# Minibinder designs against a bacterial DNA-repair methyltransferase domain

Target, a bacterial methylated-DNA-[protein]-cysteine S-methyltransferase DNA binding domain-containing protein: MQPFTRAVIEQIKSIPPGKVMTYGGVAAAAGSPRAARQVVRILHSMSAKYELPWHRVVNAKGEIALHDDESRFLQQSLLEDEGVEIGIGGRIDLAVYGI

Starting design, a 65-residue minibinder: MTEEERELAAKAEELVARMRKHGDPQVDRFIRLLRGANSLALGQAIVRIAKRKLEEFIARKARQQ

Modelled complex:
Amino acid sequence: MQPFTRAVIEQIKSIPPGKVMTYGGVAAAAGSPRAARQVVRILHSMSAKYELPWHRVVNAKGEIALHDDESRFLQQSLLEDEGVEIGIGGRIDLAVYGI
Amino acid sequence: MTEEERELAAKAEELVARMRKHGDPQVDRFIRLLRGANSLALGQAIVRIAKRKLEEFIARKARQQ
Repeated sequence: MQPFTRAVIEQIKSIPPGKVMTYGGVAAAAGSPRAARQVVRILHSMSAKYELPWHRVVNAKGEIALHDDESRFLQQSLLEDEGVEIGIGGRIDLAVYGI
Repeated sequence: MTEEERELAAKAEELVARMRKHGDPQVDRFIRLLRGANSLALGQAIVRIAKRKLEEFIARKARQQ
């Protein structure tokens, strides 16, 4: 496993319930601040294998970036179950819930 | 199949029956999400979420009557 991939997995695993990180924030914490697209690819390929809390990763606007309705519904529901408030337009207040 | 998996299946069946009884429009979505769940933890979360949303639906219907 590449060192960046391991660092991304560790960062995502460390996100506590009720908090979120952005894709760019995960990339920066893993040592490559410009690698947000690679974080997306790692989530797609490795979330099931490593049981990653993929639902705790959102875009820079605090929005759920998934493009199918079922995945968006599931991510929002998982976050609400952890006490995260989802505002109008599906936006999460990163000042309150972001890390 | 483990005991936990068996218990989850039983809870899911009971919840689907209850959703249909109350006319919850999300029943087919719940079934699809549970069918696609690839871990026990995710399946348990889906059942917990669907139960909460059913209670909200029932409460909302009661306020509209």

The site on the target centred on a helical surface bearing Glu70, Phe73, Leu74, Ser77, Leu78 and Asp81, a hydrophobic strip with acidic residues at either end. Nearby lay helical Ser47 and Ala48 and the loop residues Glu51 and Trp54. The starting binder faced this surface with its second and third helices.

All structures and outcomes here were computed, and none was measured in an experiment. In each round, a script made changes to the template, meaning the best design so far, and the variant was compared with it.

## Round 1: R29V and K53V

With R29V and K53V, predicted binding was far weaker, and the starting design remained the template. The binder's Arg29, on helix 2, had lain against target Glu70 and Phe73 and formed a salt bridge with Glu70. Its Lys53, on helix 3, had also touched Phe73 while pairing with target Glu80. The variant had no reliable pose, plausibly because valine has neither the reach nor the charge of these residues.

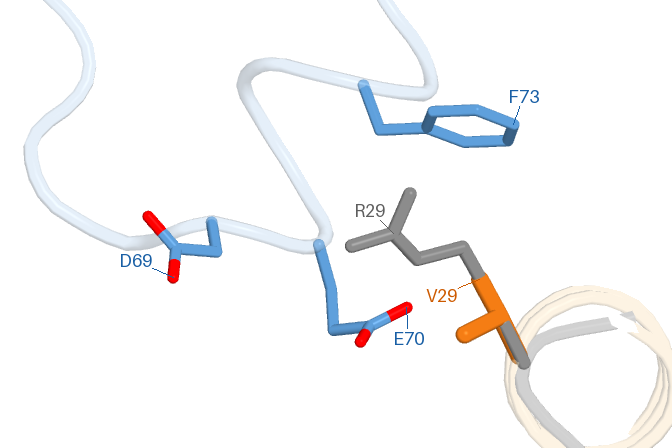
R29V laid onto the template's pose near target Asp69, Glu70 and Phe73, with the old side chain gray, the new one orange and target residues blue. These views use one predicted model apiece and draw its polar contacts as dashes; the text goes by what most predictions agree on, which may be fewer bonds.

## Round 2: Q26E and K53R

Q26E with K53R ranked about the same, and the template was kept. Binder loop position 26 only grazed target Phe73, whether as glutamine or glutamate. Arg53 still rested on that ring but lacked the lysine's salt bridge to target Glu80, and binder Arg29 lost its bridge to Glu70. Neither pairing seemed indispensable in this setting.

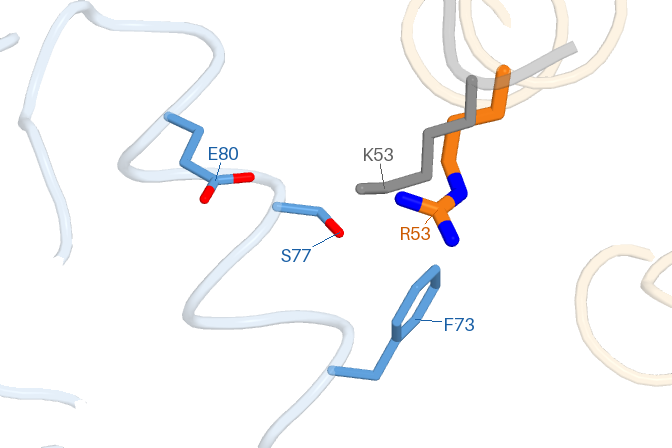
K53R beside target Phe73, Ser77 and Glu80.

## Round 3: R29W, L42M and R48Y

The variant carrying R29W, L42M and R48Y was far less likely to bind, by the model, and was dropped. It had no dependable placement. On binder helix 3, Leu42 had only brushed target Leu74, but Arg48 had paired with target Asp81. Aromatic residues at 29 and 48 removed positive charge from both acidic ends of the site, a likely cost.

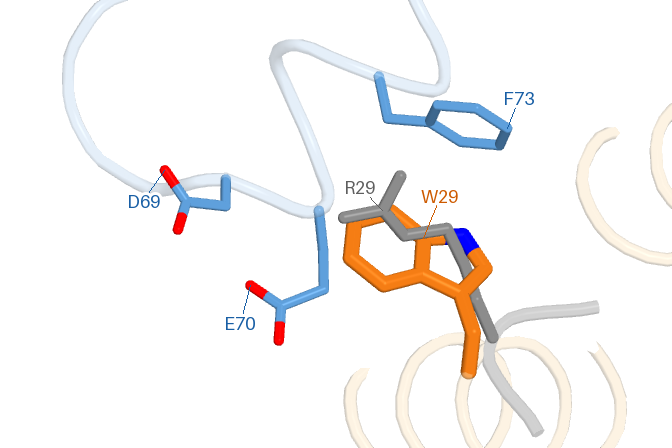
R29W near target Asp69, Glu70 and Phe73.

## Round 4: Q26L, R29W and R32L

Combining Q26L, R29W and R32L made the design rank far worse, so the template stood. Binder Gln26 had been marginal to the interface, whereas Arg29 and Arg32 on helix 2 had both formed salt bridges with target Glu70. Hydrophobic replacements offered that carboxylate no partner, which may explain why no convincing complex emerged.

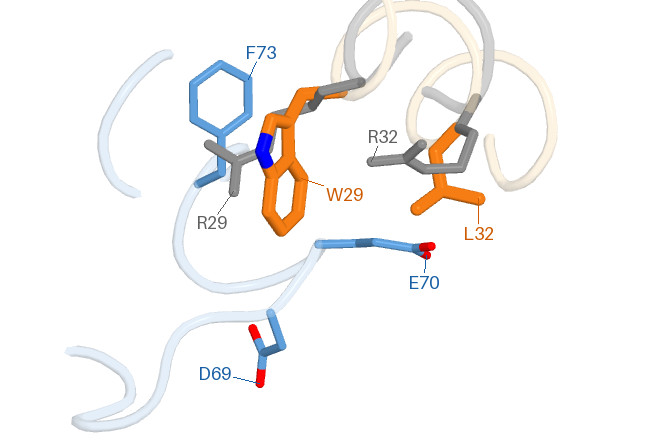
R29W and R32L near target Asp69, Glu70 and Phe73.

## Round 5: L42E and A50M

L42E and A50M gave stronger predicted binding, and this variant became the template. Where binder Leu42 had skimmed target Leu74, Glu42 formed a hydrogen bond to target Trp54, whose indole NH is a natural donor for a carboxylate. Binder Ser39 also settled against target Glu51, while Arg29 stopped packing against Glu70.

Position 50, on helix 3, had no persistent target contact as alanine or methionine. The new hydrogen bond was the more visible explanation, although the two changes were not tested apart.

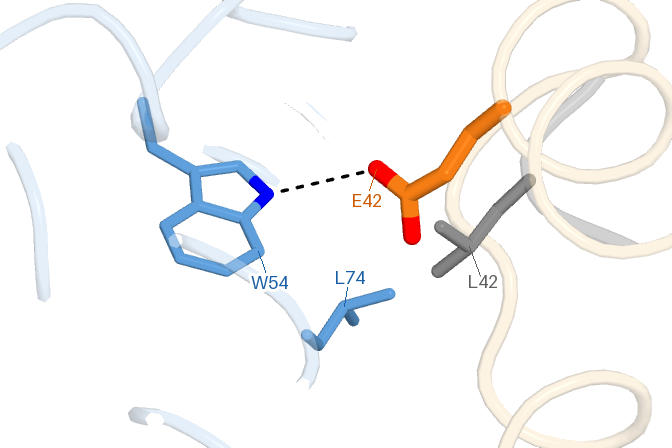
L42E with target Trp54 and Leu74.

## Round 6: R29I, I46W and I49A

After R29I, I46W and I49A, the design was predicted to bind far more weakly and was set aside. In the template, binder Arg29 lay on target Phe73, Ile46 on Leu74, and Ile49 across Ser77, Leu78 and Asp81. The variant could not be placed with confidence. Tryptophan may have crowded the hydrophobic strip, and alanine may have left part of it uncovered.

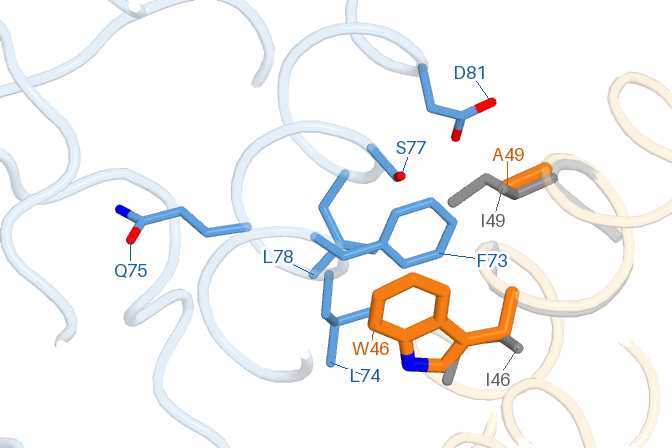
I49A and I46W overlaid on the template's pose, with target Phe73, Leu74, Ser77, Leu78 and Asp81.

## Round 7: L33H, L34V and M50F

The design with L33H, L34V and M50F ranked better and took over as the template. On binder helix 2, Leu33 had packed against target Phe73 and Leu74. His33 kept both, and also lay against Glu70 and hydrogen-bonded to it. A ring with polar nitrogens suits this border between hydrophobic and acidic surface.

Binder Phe50 reached target Phe73, which Met50 had not, while binder Phe30 lost contact with it. Position 34 made no lasting target contact before or after. Elsewhere, binder Glu42 gained packing against target Leu78, and Arg52 formed a salt bridge with Asp81. The gain could not be assigned to any one change.

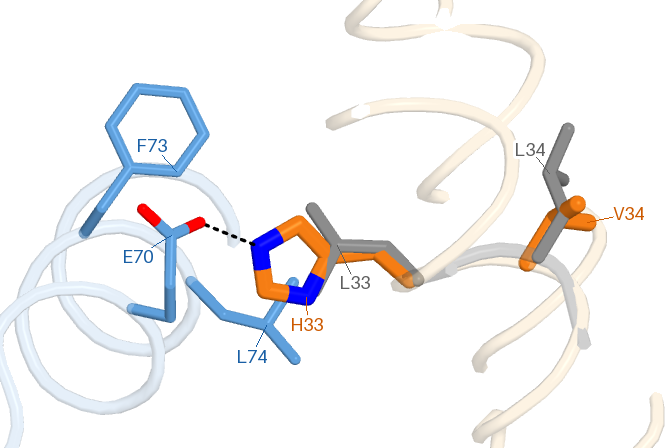
L33H and L34V near target Glu70, Phe73 and Leu74.

## Round 8: R18E, K51Q and K53R

Predicted binding was far weaker with R18E, K51Q and K53R, which were not adopted. Binder positions 18, on helix 1, and 51, on helix 3, had no stable target contacts in either design. Arg53 stayed on target Phe73 and even added a hydrogen bond to Ser77, so the contacts did not explain the drop. A less positive binder might suit this acidic site less well, but that was conjecture.

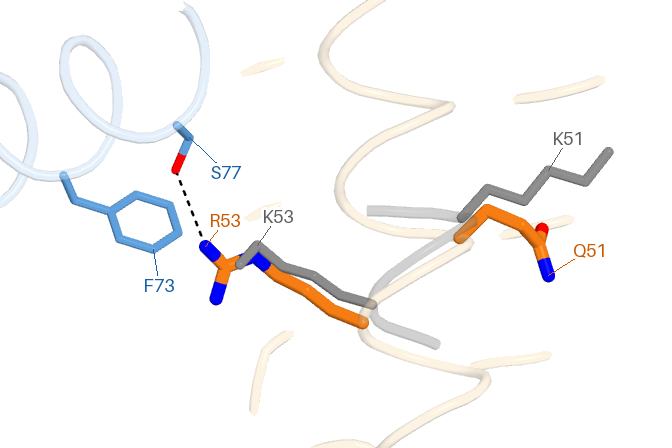
K53R and K51Q, with target Phe73 and Ser77.

## Round 9: E42N, I49V and R52K

E42N, I49V and R52K together ranked far worse, leaving the template unchanged. Binder Asn42 lost the hydrogen bond to target Trp54 and only brushed Trp54, His55 and Leu78. Val49 retained target Ser77 and Asp81 but no longer reached Leu78, and Lys52 did not sustain the arginine's bridge to Asp81.

Binder His33 also slipped off target Phe73. A new hydrogen bond from binder Asn38 to the backbone of target Ser47 evidently did not compensate. All three replacements were shorter, suggesting that reach mattered along helix 3.

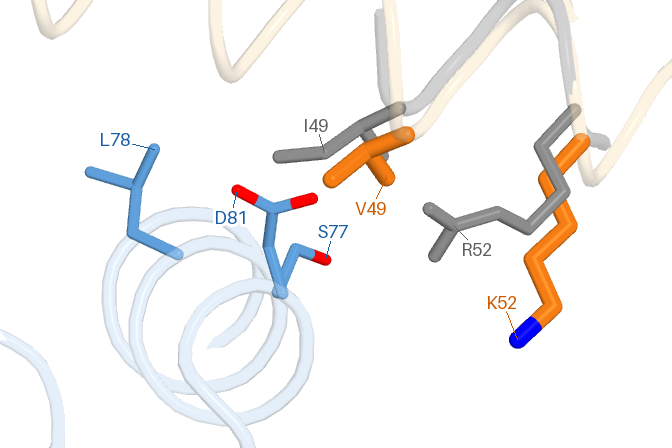
I49V and R52K beside target Ser77, Leu78 and Asp81.

## Round 10: Q26L, R29D and R52H

By the model, Q26L, R29D and R52H made binding far less likely, and the template was retained. Binder Gln26 had offered little contact, but Arg29 and Arg52 had bridged to target Glu70 and Asp81, respectively. No trustworthy pose remained. Aspartate would be expected to repel Glu70, and a shorter, mostly neutral histidine would be a poor partner for Asp81.

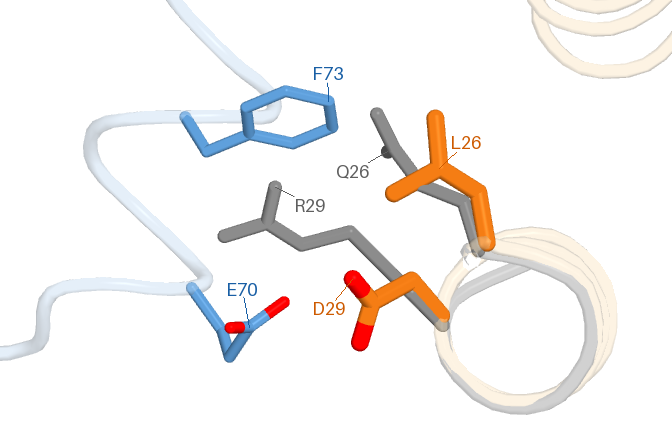
R29D and Q26L superimposed on the template's pose near target Glu70 and Phe73.

## Round 11: Q26D, F50M and K61R

A variant with Q26D, F50M and K61R was predicted to bind much more weakly and was discarded. Returning binder position 50 to methionine removed its packing against target Phe73, and Asp26 lost the glutamine's faint touch on the same ring. Position 61, late in helix 3, had no regular target contact either way. Binder Arg29 also lost its bridge to target Glu70. The missing aromatic contact was a plausible cause, though not an isolated one.

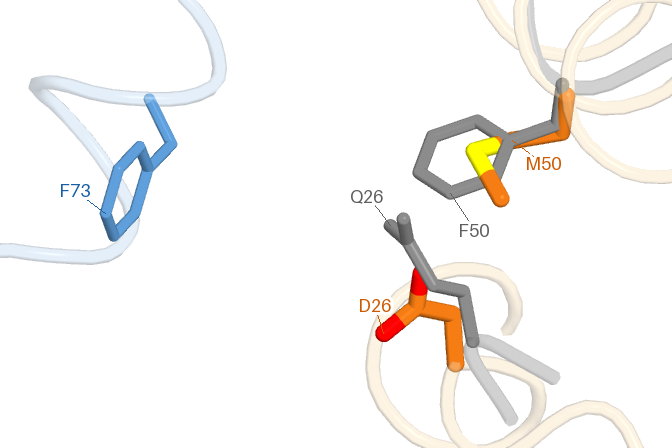
F50M and Q26D near target Phe73.

## Round 12: Q26D, R35K and K53R

Q26D, R35K and K53R strengthened predicted binding and were carried forward as the new template. Binder Asp26 had no lasting target contact, nor did position 35 on helix 2, before or after. Arg53 lay on target Phe73 as lysine had, and binder Arg32 lost its salt bridge to Glu70. These contacts did not account for the improvement.

Q26D and K53R had each appeared in a much poorer variant, so their companions in rounds 11 and 8 became the likelier causes of those losses.

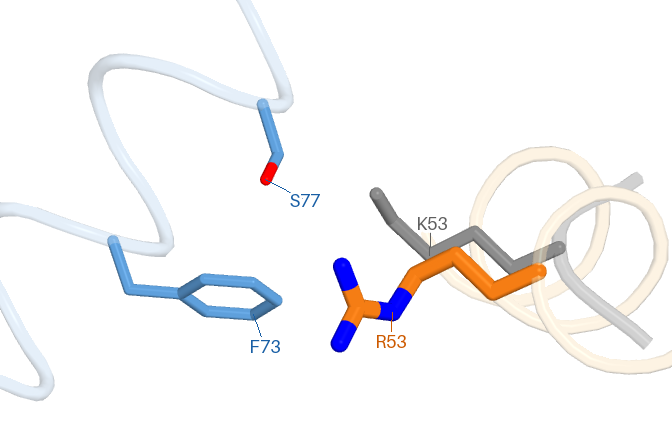
K53R next to target Phe73 and Ser77.

## Round 13: H33N and K51Q

With H33N and K51Q, the design ranked far worse and was not kept. It lacked a credible pose. Binder His33 had hydrogen-bonded to target Glu70 while covering Phe73 and Leu74. Asparagine can donate a hydrogen bond but offers less surface for packing. However, K51Q, at a binder position with no steady contact, had also featured in round 8 and may have contributed.

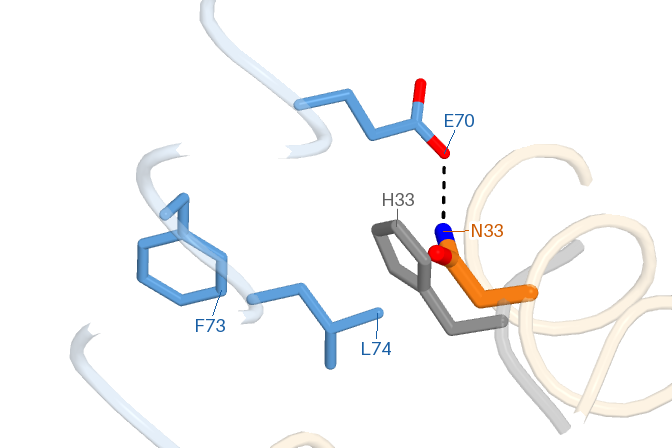
H33N with target Glu70, Phe73 and Leu74.

## Round 14: N38T, A45I and R52L

N38T, A45I and R52L left predicted binding much weaker, so the template stayed. Binder Asn38, in the loop before helix 3, had rested on target Ala48. Ala45 had sat at the fringe of target Leu78 and Asp81, and Arg52 had paired with Asp81. The model found no secure pose. Leucine could not preserve the salt bridge, and a bulkier residue at 45 may not have fitted.

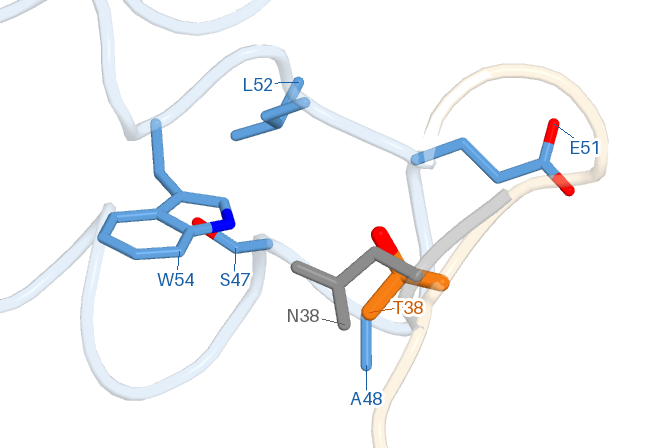
N38T laid over the template's pose near target Ser47, Ala48, Glu51 and Trp54.

## Round 15: E42A, R48L and I49V

The combination of E42A, R48L and I49V was far less likely to bind, by the model, and was rejected. Its position on the target was uncertain. Binder Ala42 could not hydrogen-bond to target Trp54, and Leu48 could not form a salt bridge with Asp81. Val49 had already fallen short of target Leu78 in round 9. Any of these could have loosened helix 3.

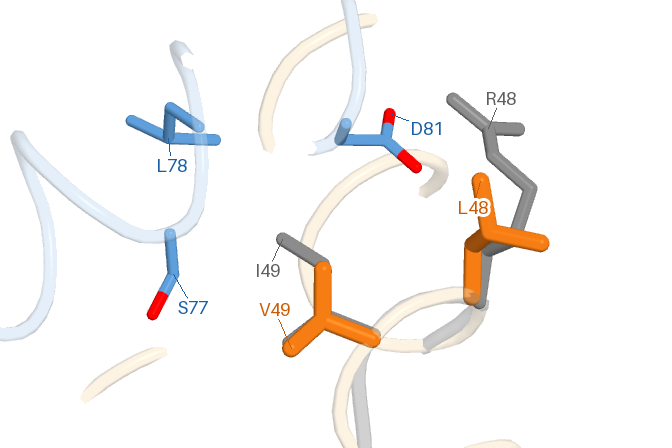
I49V and R48L placed on the template's pose beside target Ser77, Leu78 and Asp81.

## Round 16: R29Y, N38K and R52K

Introducing R29Y, N38K and R52K gave a far worse ranking, and the template held. No reliable complex was predicted. Tyrosine at binder position 29 might still cover target Phe73 but could not replace the charge facing Glu70. Lys38 put a long, charged side chain where asparagine had met target Ala48. Lys52 kept its charge, but had not maintained the bridge to target Asp81 in round 9.

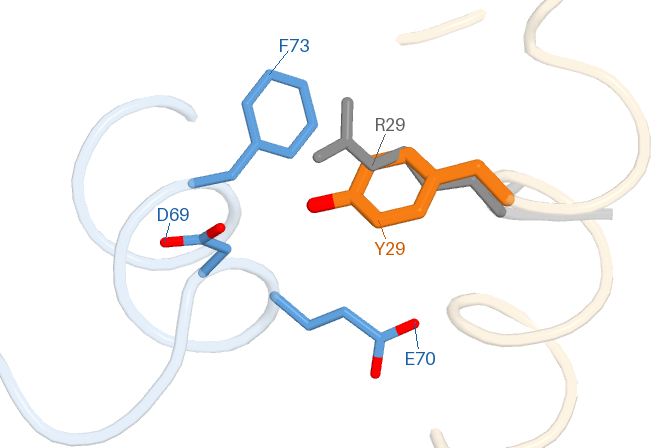
R29Y near target Asp69, Glu70 and Phe73.

## Round 17: R48P, R52K and R53M

Predicted binding fell sharply with R48P, R52K and R53M, and none was carried forward. Binder Arg48 and Arg52 had both paired with target Asp81, while Arg53 had rested on Phe73. The variant had no well-defined pose. Besides altering both partners of Asp81, it put proline inside helix 3, which probably distorted the backbone.

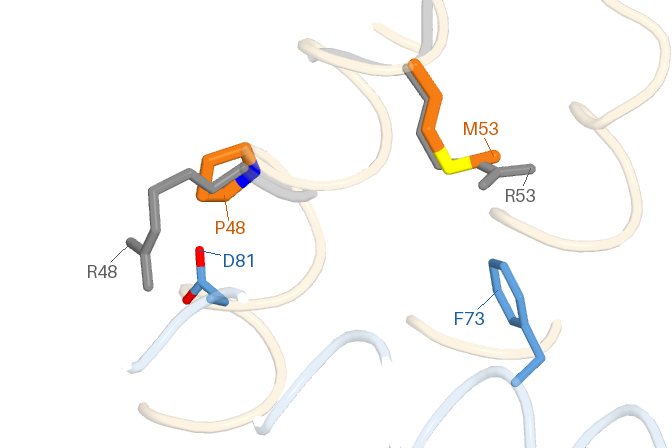
R53M and R48P overlaid on the template's pose, with target Phe73 and Asp81.

## Round 18: R32A and R48V

R32A with R48V ranked far worse and did not replace the template. The model could not settle on a pose. Binder Arg32 had by now only grazed target Glu70, whereas Arg48 still bridged to Asp81. That made R48V the stronger suspect, particularly as valine also favors helices less than arginine does.

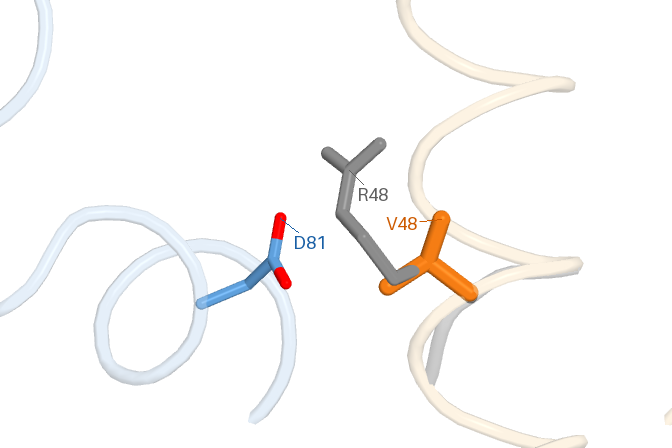
R48V superimposed on the template's pose beside target Asp81.

## Round 19: N38F, S39A and R48K

The variant with N38F, S39A and R48K was predicted to bind far more weakly, so the template was unchanged. Binder Asn38 and Ser39 had lain against target Ala48 and Glu51, respectively, and Arg48 had paired with Asp81. No confident placement survived. Phenylalanine may have crowded the loop contact, alanine removed a polar hydroxyl, and lysine may not have reproduced arginine's salt-bridge geometry.

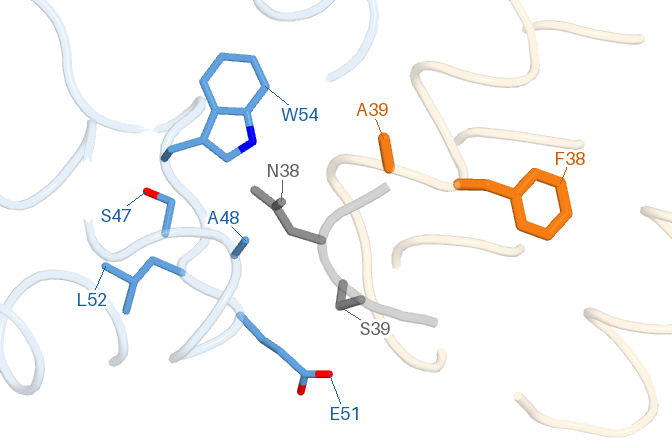
N38F and S39A laid onto the template's pose near target Ser47, Ala48, Glu51 and Trp54.

## The final design

The best design was the round 12 template: MTEEERELAAKAEELVARMRKHGDPDVDRFIRHVKGANSLAEGQAIVRIFKRRLEEFIARKARQQ

It ranked far better than the start and had a confidently predicted interface. It carried Q26D, L33H, L34V, R35K, L42E, A50F (by way of methionine) and K53R.

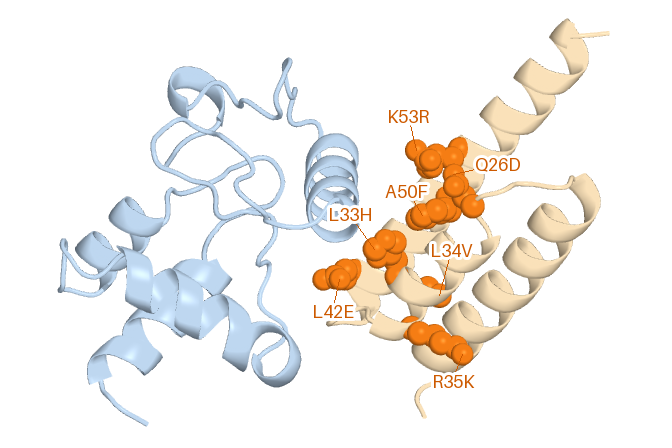
The final complex, with the target pale blue, the binder pale orange and side chains that differ from the start as orange spheres.

## What this target wants from a binder

The predictions favored covering the target's hydrophobic strip closely. Binder Phe50, His33, Arg29 and Arg53 gathered around target Phe73, with lysine also workable at 53. Binder Ile46 and His33 covered target Leu74, and Ile49 spanned Ser77, Leu78 and Asp81.

At the edges, they favored matched polar partners: binder Arg29 and His33 for target Glu70, Arg48 and Arg52 for Asp81, and Glu42 for Trp54. The small polar binder residues Asn38 and Ser39 sat against target Ala48 and Glu51.

The predictions argued against replacing binder Arg29, Arg48 or Arg52, even with lysine at the latter two. They also disfavored variants that shortened Ile49, Glu42 or His33, gave up Phe50, altered Asn38 or put proline in helix 3. Every round combined changes, so these are patterns across variants, and no single residue's contribution was established.